Side-chain swaps in a minibinder against an archaeal dinitrogenase cofactor biosynthesis domain

The starting design is a helical minibinder of 91 residues that lays its first two helices against the target, a dinitrogenase iron-molybdenum cofactor biosynthesis domain-containing protein from a Desulfurococcaceae archaeon.

Target sequence: MGSVIMTCKGEFIVSYDEADELVVYDMDVKKIVYRLRKPQNPLLLEDVLEGLDPWVIVSEYISPEVSEVLRDMGVKIELTKKREVREFVAEVFA

Starting design: EEEDEGGLSEEQLRRRYERRRGELRRRYRRRRRRNEREAVPVLRRFVRDLRAAGASVEQLLRLFNFFYRVFATEENLGEYVAILEGILALA

Structure prediction before any mutation:
Amino acid sequence: MGSVIMTCKGEFIVSYDEADELVVYDMDVKKIVYRLRKPQNPLLLEDVLEGLDPWVIVSEYISPEVSEVLRDMGVKIELTKKREVREFVAEVFA
Amino acid sequence: EEEDEGGLSEEQLRRRYERRRGELRRRYRRRRRRNEREAVPVLRRFVRDLRAAGASVEQLLRLFNFFYRVFATEENLGEYVAILEGILALA
């Protein structure tokens, strides 16, 4: 039901601006279930994430402007250092 | 002038967003509050499942800390304290 969205480039969590993919971890299934292309315009985030029940976005950095769009969507923001997606998932979620 | 994700220009997307913003913020604020409440049973199940799989106390605390940082509120703090106490009792 609830999902964790990670802003990624290749196998790394990076800043929102650097990322070209949104990687979706499903907390019920307990694994990564999708890799989506990040939209060029952040105002399309609602459309891209429709049906995915995003609870939190994890990123190295998110600008104030994008943060406002995410808060308008009810999505929490958690910041992390640049690191491999698999390392983050294993560390936090095993 | 340009672009066209979804067939709308940047200006058209901004106008759509501004028209919808008030309604979206109310709806998503309610959803956020529900998600905060629902995060507690999700964490309880996650802890139970990881414990059954042999996860260490350290792993359970890392999972706990993520949920706490992201979803804890004044209203649900007591639930998180109870979960933490249960994790520490394994040590």

Arginines along binder helix 1 pair with target E46, D47, E68 and D72, and the helix then runs past target K76 and W55. Helix 2 covers a largely hydrophobic patch that includes target V56, V92 and F93. All structures and outcomes here come from computational prediction, not from laboratory measurement. Each round makes swaps in the template, the best binder so far.

Round 1. The swaps are E5P, E36G, F46M and A72V. Binder E36 forms a salt bridge with target K76 and F46 rests on target K30 and F93, while E5 and A72 make no lasting contact. Predicted binding is unchanged, and the starting design remains the template. G36 gives up the bridge, but M46 still reaches target F93, which suggests that a flexible hydrophobic side chain can serve there.

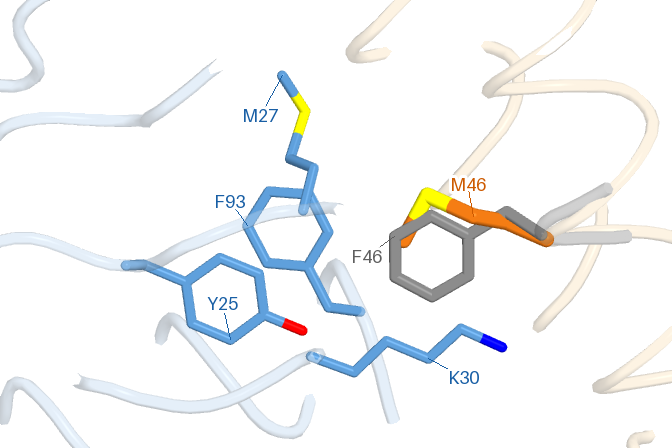
F46M is shown with target Y25, M27, K30 and F93, with the old side chain in gray, the new one in orange and target residues in blue. Only one of the repeated predictions is pictured each time, with dashes for its possible hydrogen bonds; the discussion ignores those that don't recur across predictions.

Round 2. L13K, R14Y, N35W and F66I are made together. Binder L13 lies against target N41, L43 and L44, R14 grazes target L43, N35 hydrogen-bonds to target W55, and F66 sits among target V56, V58, F88, V92 and F93. The variant is predicted to bind far more weakly and is dropped. It cannot be placed reliably on the target, so there are no new contacts to explain the loss.

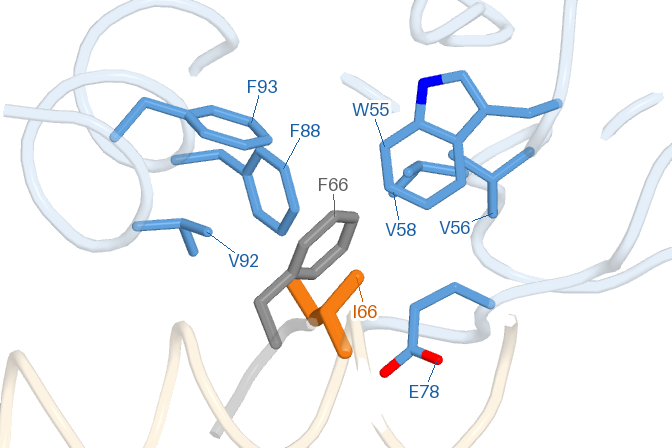
F66I is shown with target W55, V56, V58, E78, F88, V92 and F93.

Round 3. This round combines E38R, D49V, F66W and F71L. Binder E38 touches target W55, D49 pairs with target K30, F66 occupies the hydrophobic patch, and F71 covers target W55 and V56. Predicted binding is reduced, and the template stands. R38 gains a salt bridge to target D53, but V49 cannot pair with the lysine, W66 loses target V58 and F88, and L71 loses target V56. Poorer hydrophobic fit may outweigh the new bridge.

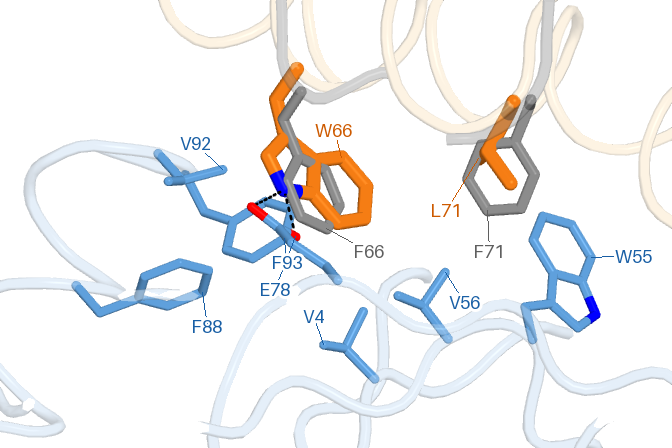
F66W and F71L are shown with target V4, W55, V56, E78, F88, V92 and F93.

Round 4. The swaps are Y17W, F46Y, L50Y and R62S. Binder Y17 hydrogen-bonds to target D72 and R62 to the backbone of target E91, while F46 and L50 meet target F93 and A94, respectively. The set is predicted to be deleterious and is not kept. Both new tyrosines hydrogen-bond to the target backbone, but the bonds from positions 17 and 62 disappear, and binder A39 and V42 leave target W55. The bulkier rings may shift how helix 1 sits.

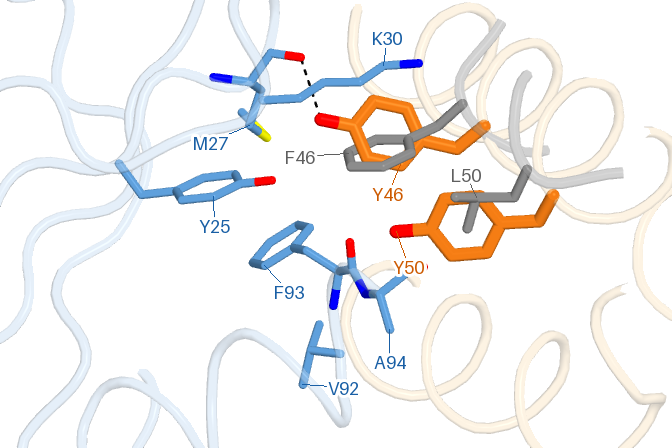
F46Y and L50Y are shown with target Y25, M27, K30, V92, F93 and A94.

Round 5. E5V alters a loop residue with no stable contact, and L63A shortens a side chain that touches target F93. The pair is predicted to be neutral, leaving the template as it is. V5 reaches target L44, and binder F67 now meets target F93, perhaps making up for the missing leucine.

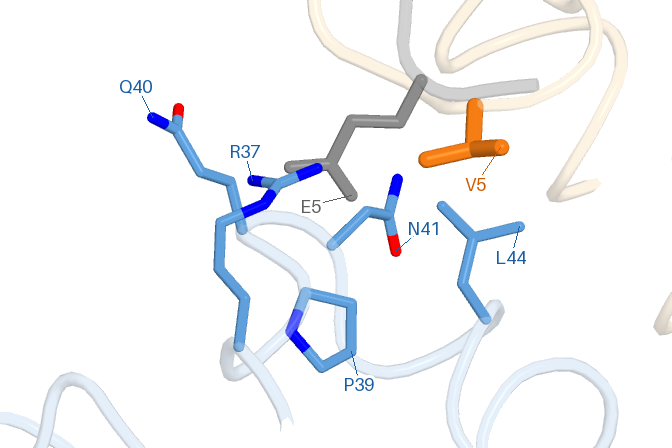
E5V is shown with target R37, P39, Q40, N41 and L44.

Round 6. Y17K replaces the ring that contacts target L43 and D72, and R62M replaces the arginine bonded to the target E91 backbone. Predicted binding is essentially unchanged, so neither is adopted. K17 makes no persistent contact and M62 simply leans on target E91. Neither hydrogen bond seems essential, though a new bridge from binder R31 to target E46 may compensate.

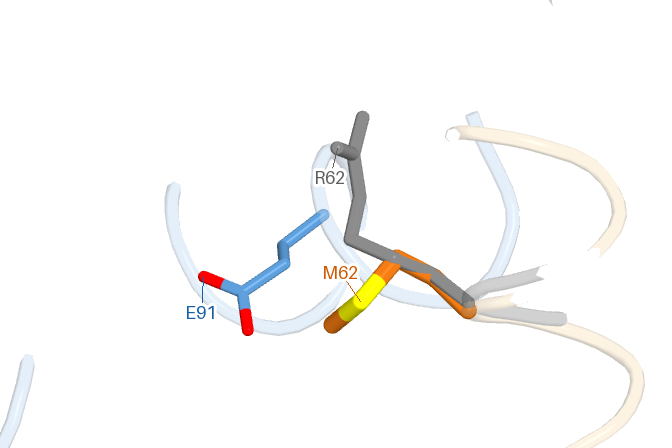
R62M is shown with target E91.

Round 7. The swaps are L24I and R32E. Binder L24 only brushes target E46 and D72, and R32 lies against target G74 and K76, close to the lysine's positive charge. The variant is predicted to bind more tightly and becomes the template. I24 settles against both acidic residues, and E32 forms a salt bridge with target K76. Relief of charge repulsion and closer packing are both plausible causes, and this round cannot separate them.

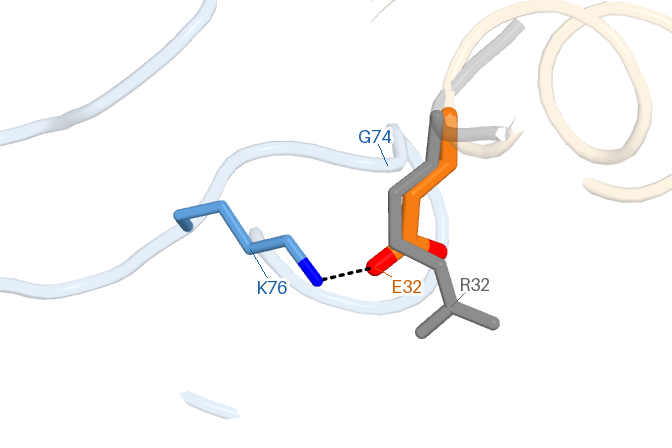
R32E is shown with target G74 and K76.

Round 8. E5P, E10D, R27K and L77R come next. In the new template, binder E5 contacts target L44 and the Q40 backbone, E10 skims target N41, R27 pairs with target E46, and L77 lies away from the interface. Predicted binding is improved, and all four swaps are carried forward. P5 stays on target L44, D10 hydrogen-bonds to target N41, K27 bridges target E46 and E50, and R77 makes no contact. The added polar contacts may account for the gain, although no swap is tested alone.

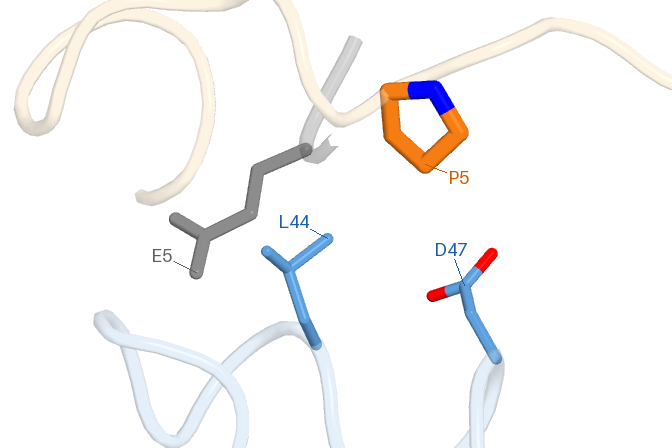
E5P is shown with target L44 and D47, with the old binder superimposed on the new pose.

Round 9. R21H and R25I replace arginines that both pair with target D72, with R21 also reaching target E68. The pair is predicted to be neutral and is set aside. H21 hydrogen-bonds to target D72 and I25 rests against it. These salt bridges appear replaceable, possibly because exposed charges are well solvated anyway.

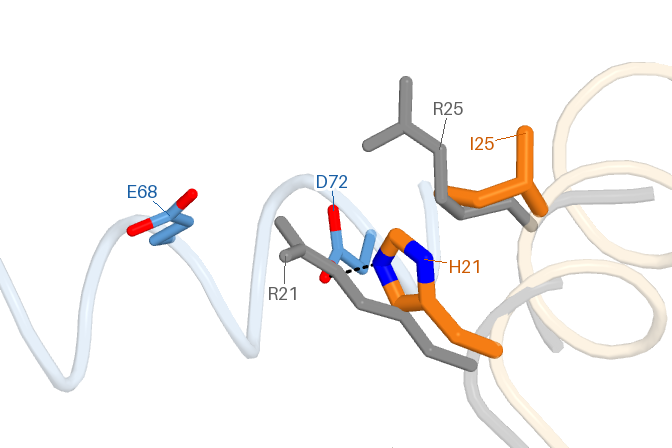
R21H and R25I are shown with target E68 and D72.

Round 10. The swaps are E38Q, F46P, R62M and F66W. Binder E38 touches target W55, F46 contacts target Y25, M27, K30 and F93, R62 bonds to target E91, and F66 fills the hydrophobic patch. The set is predicted to destabilize the complex greatly and is discarded. Q38, M62 and W66 keep most of their neighbors, whereas P46 loses contact altogether. Proline probably disturbs helix 1 as well, though the tryptophan may share responsibility.

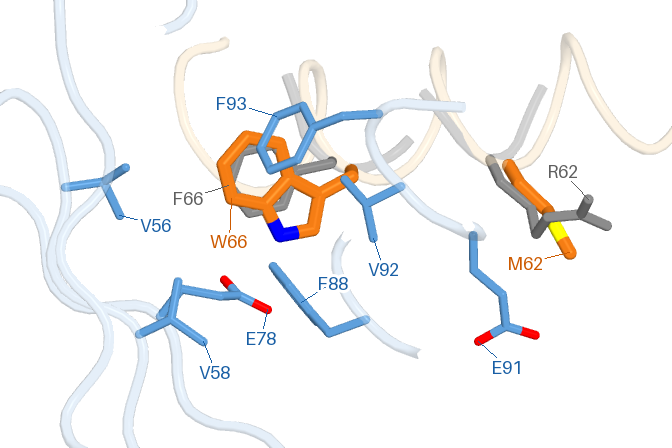
F66W and R62M are shown with target V56, V58, E78, F88, E91, V92 and F93.

Round 11. This round makes L13Y, E36M, R45N and F66G. Binder L13 touches target N41 and L44, E36 and R45 pair with target K76 and D28, respectively, and F66 lies in the patch. Predicted binding is about the same, and the template is retained. G66 all but vacates the patch, while Y13 hydrogen-bonds to target Q40, M36 reaches target W55, and binder F67 meets target F93. These gains may offset the missing ring, which appears dispensable in this combination.

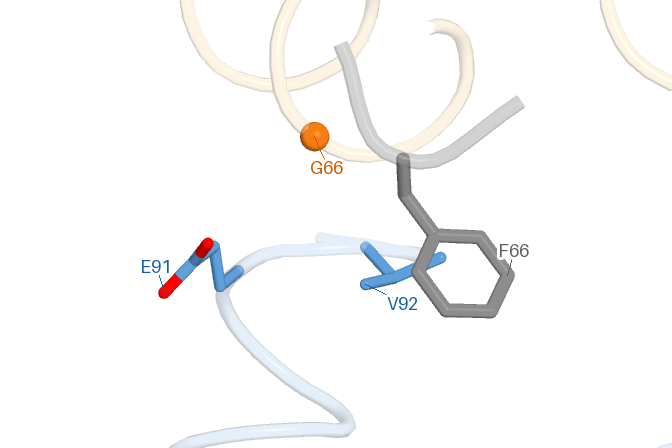
F66G is shown with target E91 and V92, with the old binder overlaid on the new pose.

Round 12. R45A removes the partner of target D28, and F66M replaces the ring in the hydrophobic patch. The variant is predicted to bind more weakly and is not kept. A45 touches nothing, M66 misses target V56, V58 and F88, and binder Q59 loses its hold on the target's C-terminal end. Round 11 tolerates similar losses, so the difference may lie in its compensating contacts.

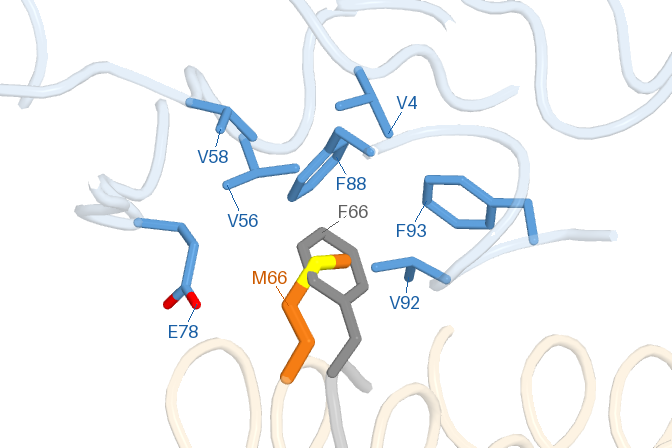
F66M is shown with target V4, V56, V58, E78, F88, V92 and F93.

Round 13. The swaps are P5I, K27R, E38I and R69L. Binder P5 touches target L44, K27 bridges target E46 and E50, E38 meets target W55, and R69 pairs with target E78. Predicted binding is sharply reduced, so the template holds. I5 and I38 keep their partners, but R27 misses target E50 and L69 scarcely reaches target E78. Leaving those carboxylates unpaired is a possible cause.

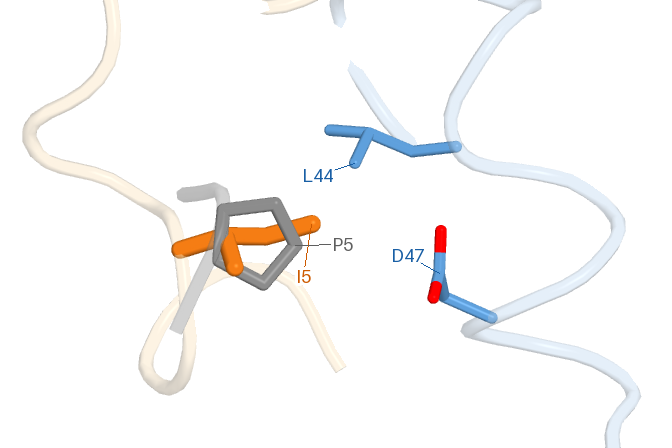
P5I is shown with target L44 and D47.

Round 14. E32S changes a glutamate paired with target K76, and R62P changes the arginine bonded to the target E91 backbone. The swaps are predicted to be neutral and are not adopted. S32 touches only target G74, and P62 stays against target E91. This hints that removing the positive charge at position 32 matters more than forming a bridge.

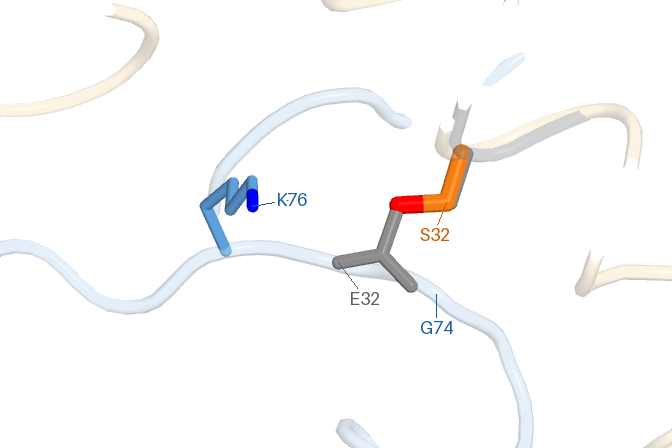
E32S is shown with target G74 and K76.

Round 15. R14Y, E32M, L63Y and F71Q are combined. Binder R14 grazes target L43, E32 pairs with target K76, L63 touches target F93, and F71 spans target W55, V56 and K76. The set is predicted to be strongly deleterious and is dropped. Y14 rests on target L43 and Y63 bonds to the target F93 backbone, but M32 hardly reaches the lysine and Q71 keeps only target W55. Binder N35, E36 and E38 also lose contacts, suggesting a disturbance around target W55 and K76.

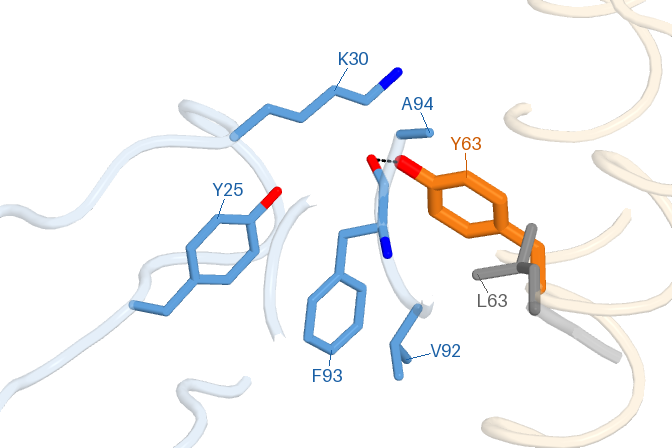
L63Y is shown with target Y25, K30, V92, F93 and A94.

Round 16. The swaps are D10L, R14Y, E32P and E38R. Binder D10 hydrogen-bonds to target N41, R14 brushes target L43, E32 bridges to target K76, and E38 touches target W55. The variant is predicted to bind much more weakly, and the template stays. R38 again pairs with target D53, but L10, Y14 and P32 make no lasting contact, and binder L13 leaves target N41 and L44. A proline within helix 1 may help pull its N-terminal part away.

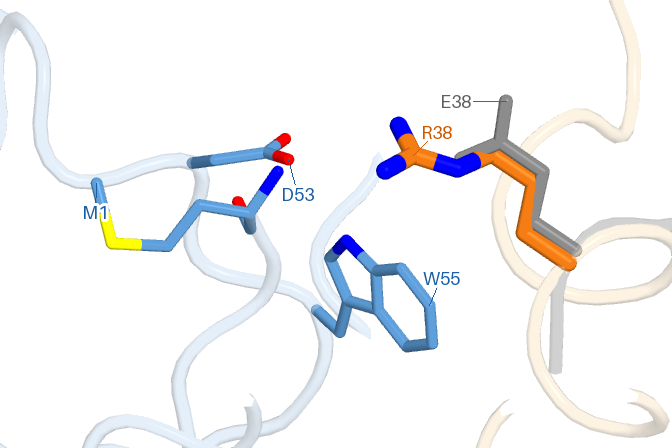
E38R is shown with target M1, D53 and W55.

Round 17. Y17V replaces the ring contacting target L43, V69 and D72, and F66R replaces the ring in the hydrophobic patch. Predicted binding is greatly reduced, and the pair is discarded. V17 keeps only target L43, and binder P5 and D10 lose their contacts. R66 pairs with target E78 and E91 but approaches target R83 and abandons most of the patch. A charge probably suits this nonpolar site poorly, although the valine may contribute.

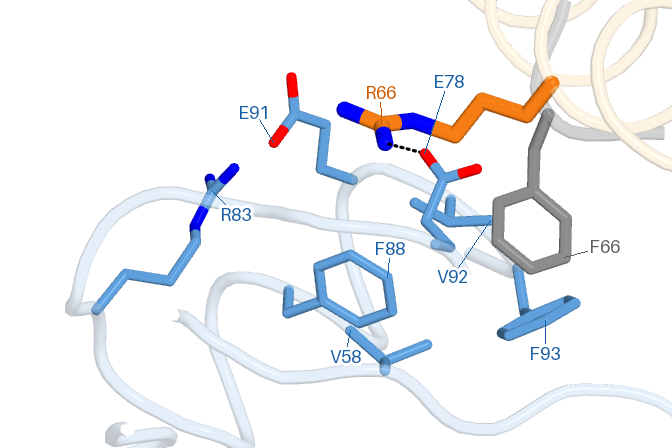
F66R is shown with target V58, E78, R83, F88, E91, V92 and F93.

The best design overall is the round 8 template, which carries E5P, E10D, L24I, R27K, R32E and L77R. It is predicted to bind more tightly than the start, with a confidently modelled interface.

Final design: EEEDPGGLSDEQLRRRYERRRGEIRRKYRRRERRNEREAVPVLRRFVRDLRAAGASVEQLLRLFNFFYRVFATEENRGEYVAILEGILALA

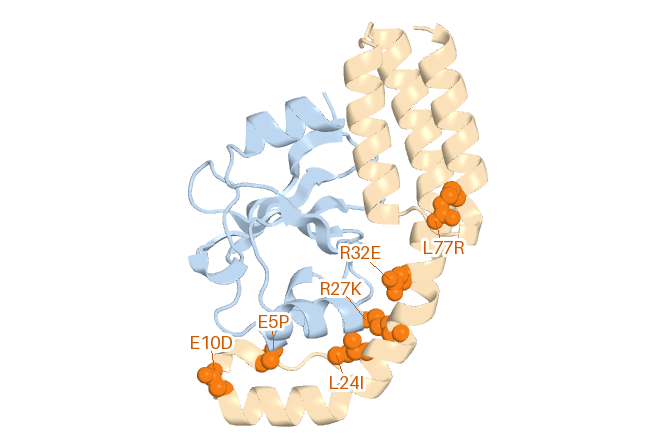
The final complex is shown with the target in pale blue, the binder in pale orange and the side chains that differ from the start as orange spheres.

The predictions favor an unbroken helix 1 that complements the target's charges: lysine at binder position 27 for target E46 and E50, and glutamate or serine at 32 beside target K76. They also favor aspartate at 10 for target N41 and isoleucine at 24 for close packing. Binder F46, F66 and F71 carry much of the hydrophobic interface around target F93, V56 and W55, and R69 pairs with target E78 at its edge. Phenylalanine is the safest choice at 66, although glycine is tolerated in one combination. Positions 21, 25 and 62 are more permissive. The predictions argue against proline at 32 or 46, arginine at 32 or 66, and smaller or polar replacements for F71, though each of these judgments rests on swaps made in groups.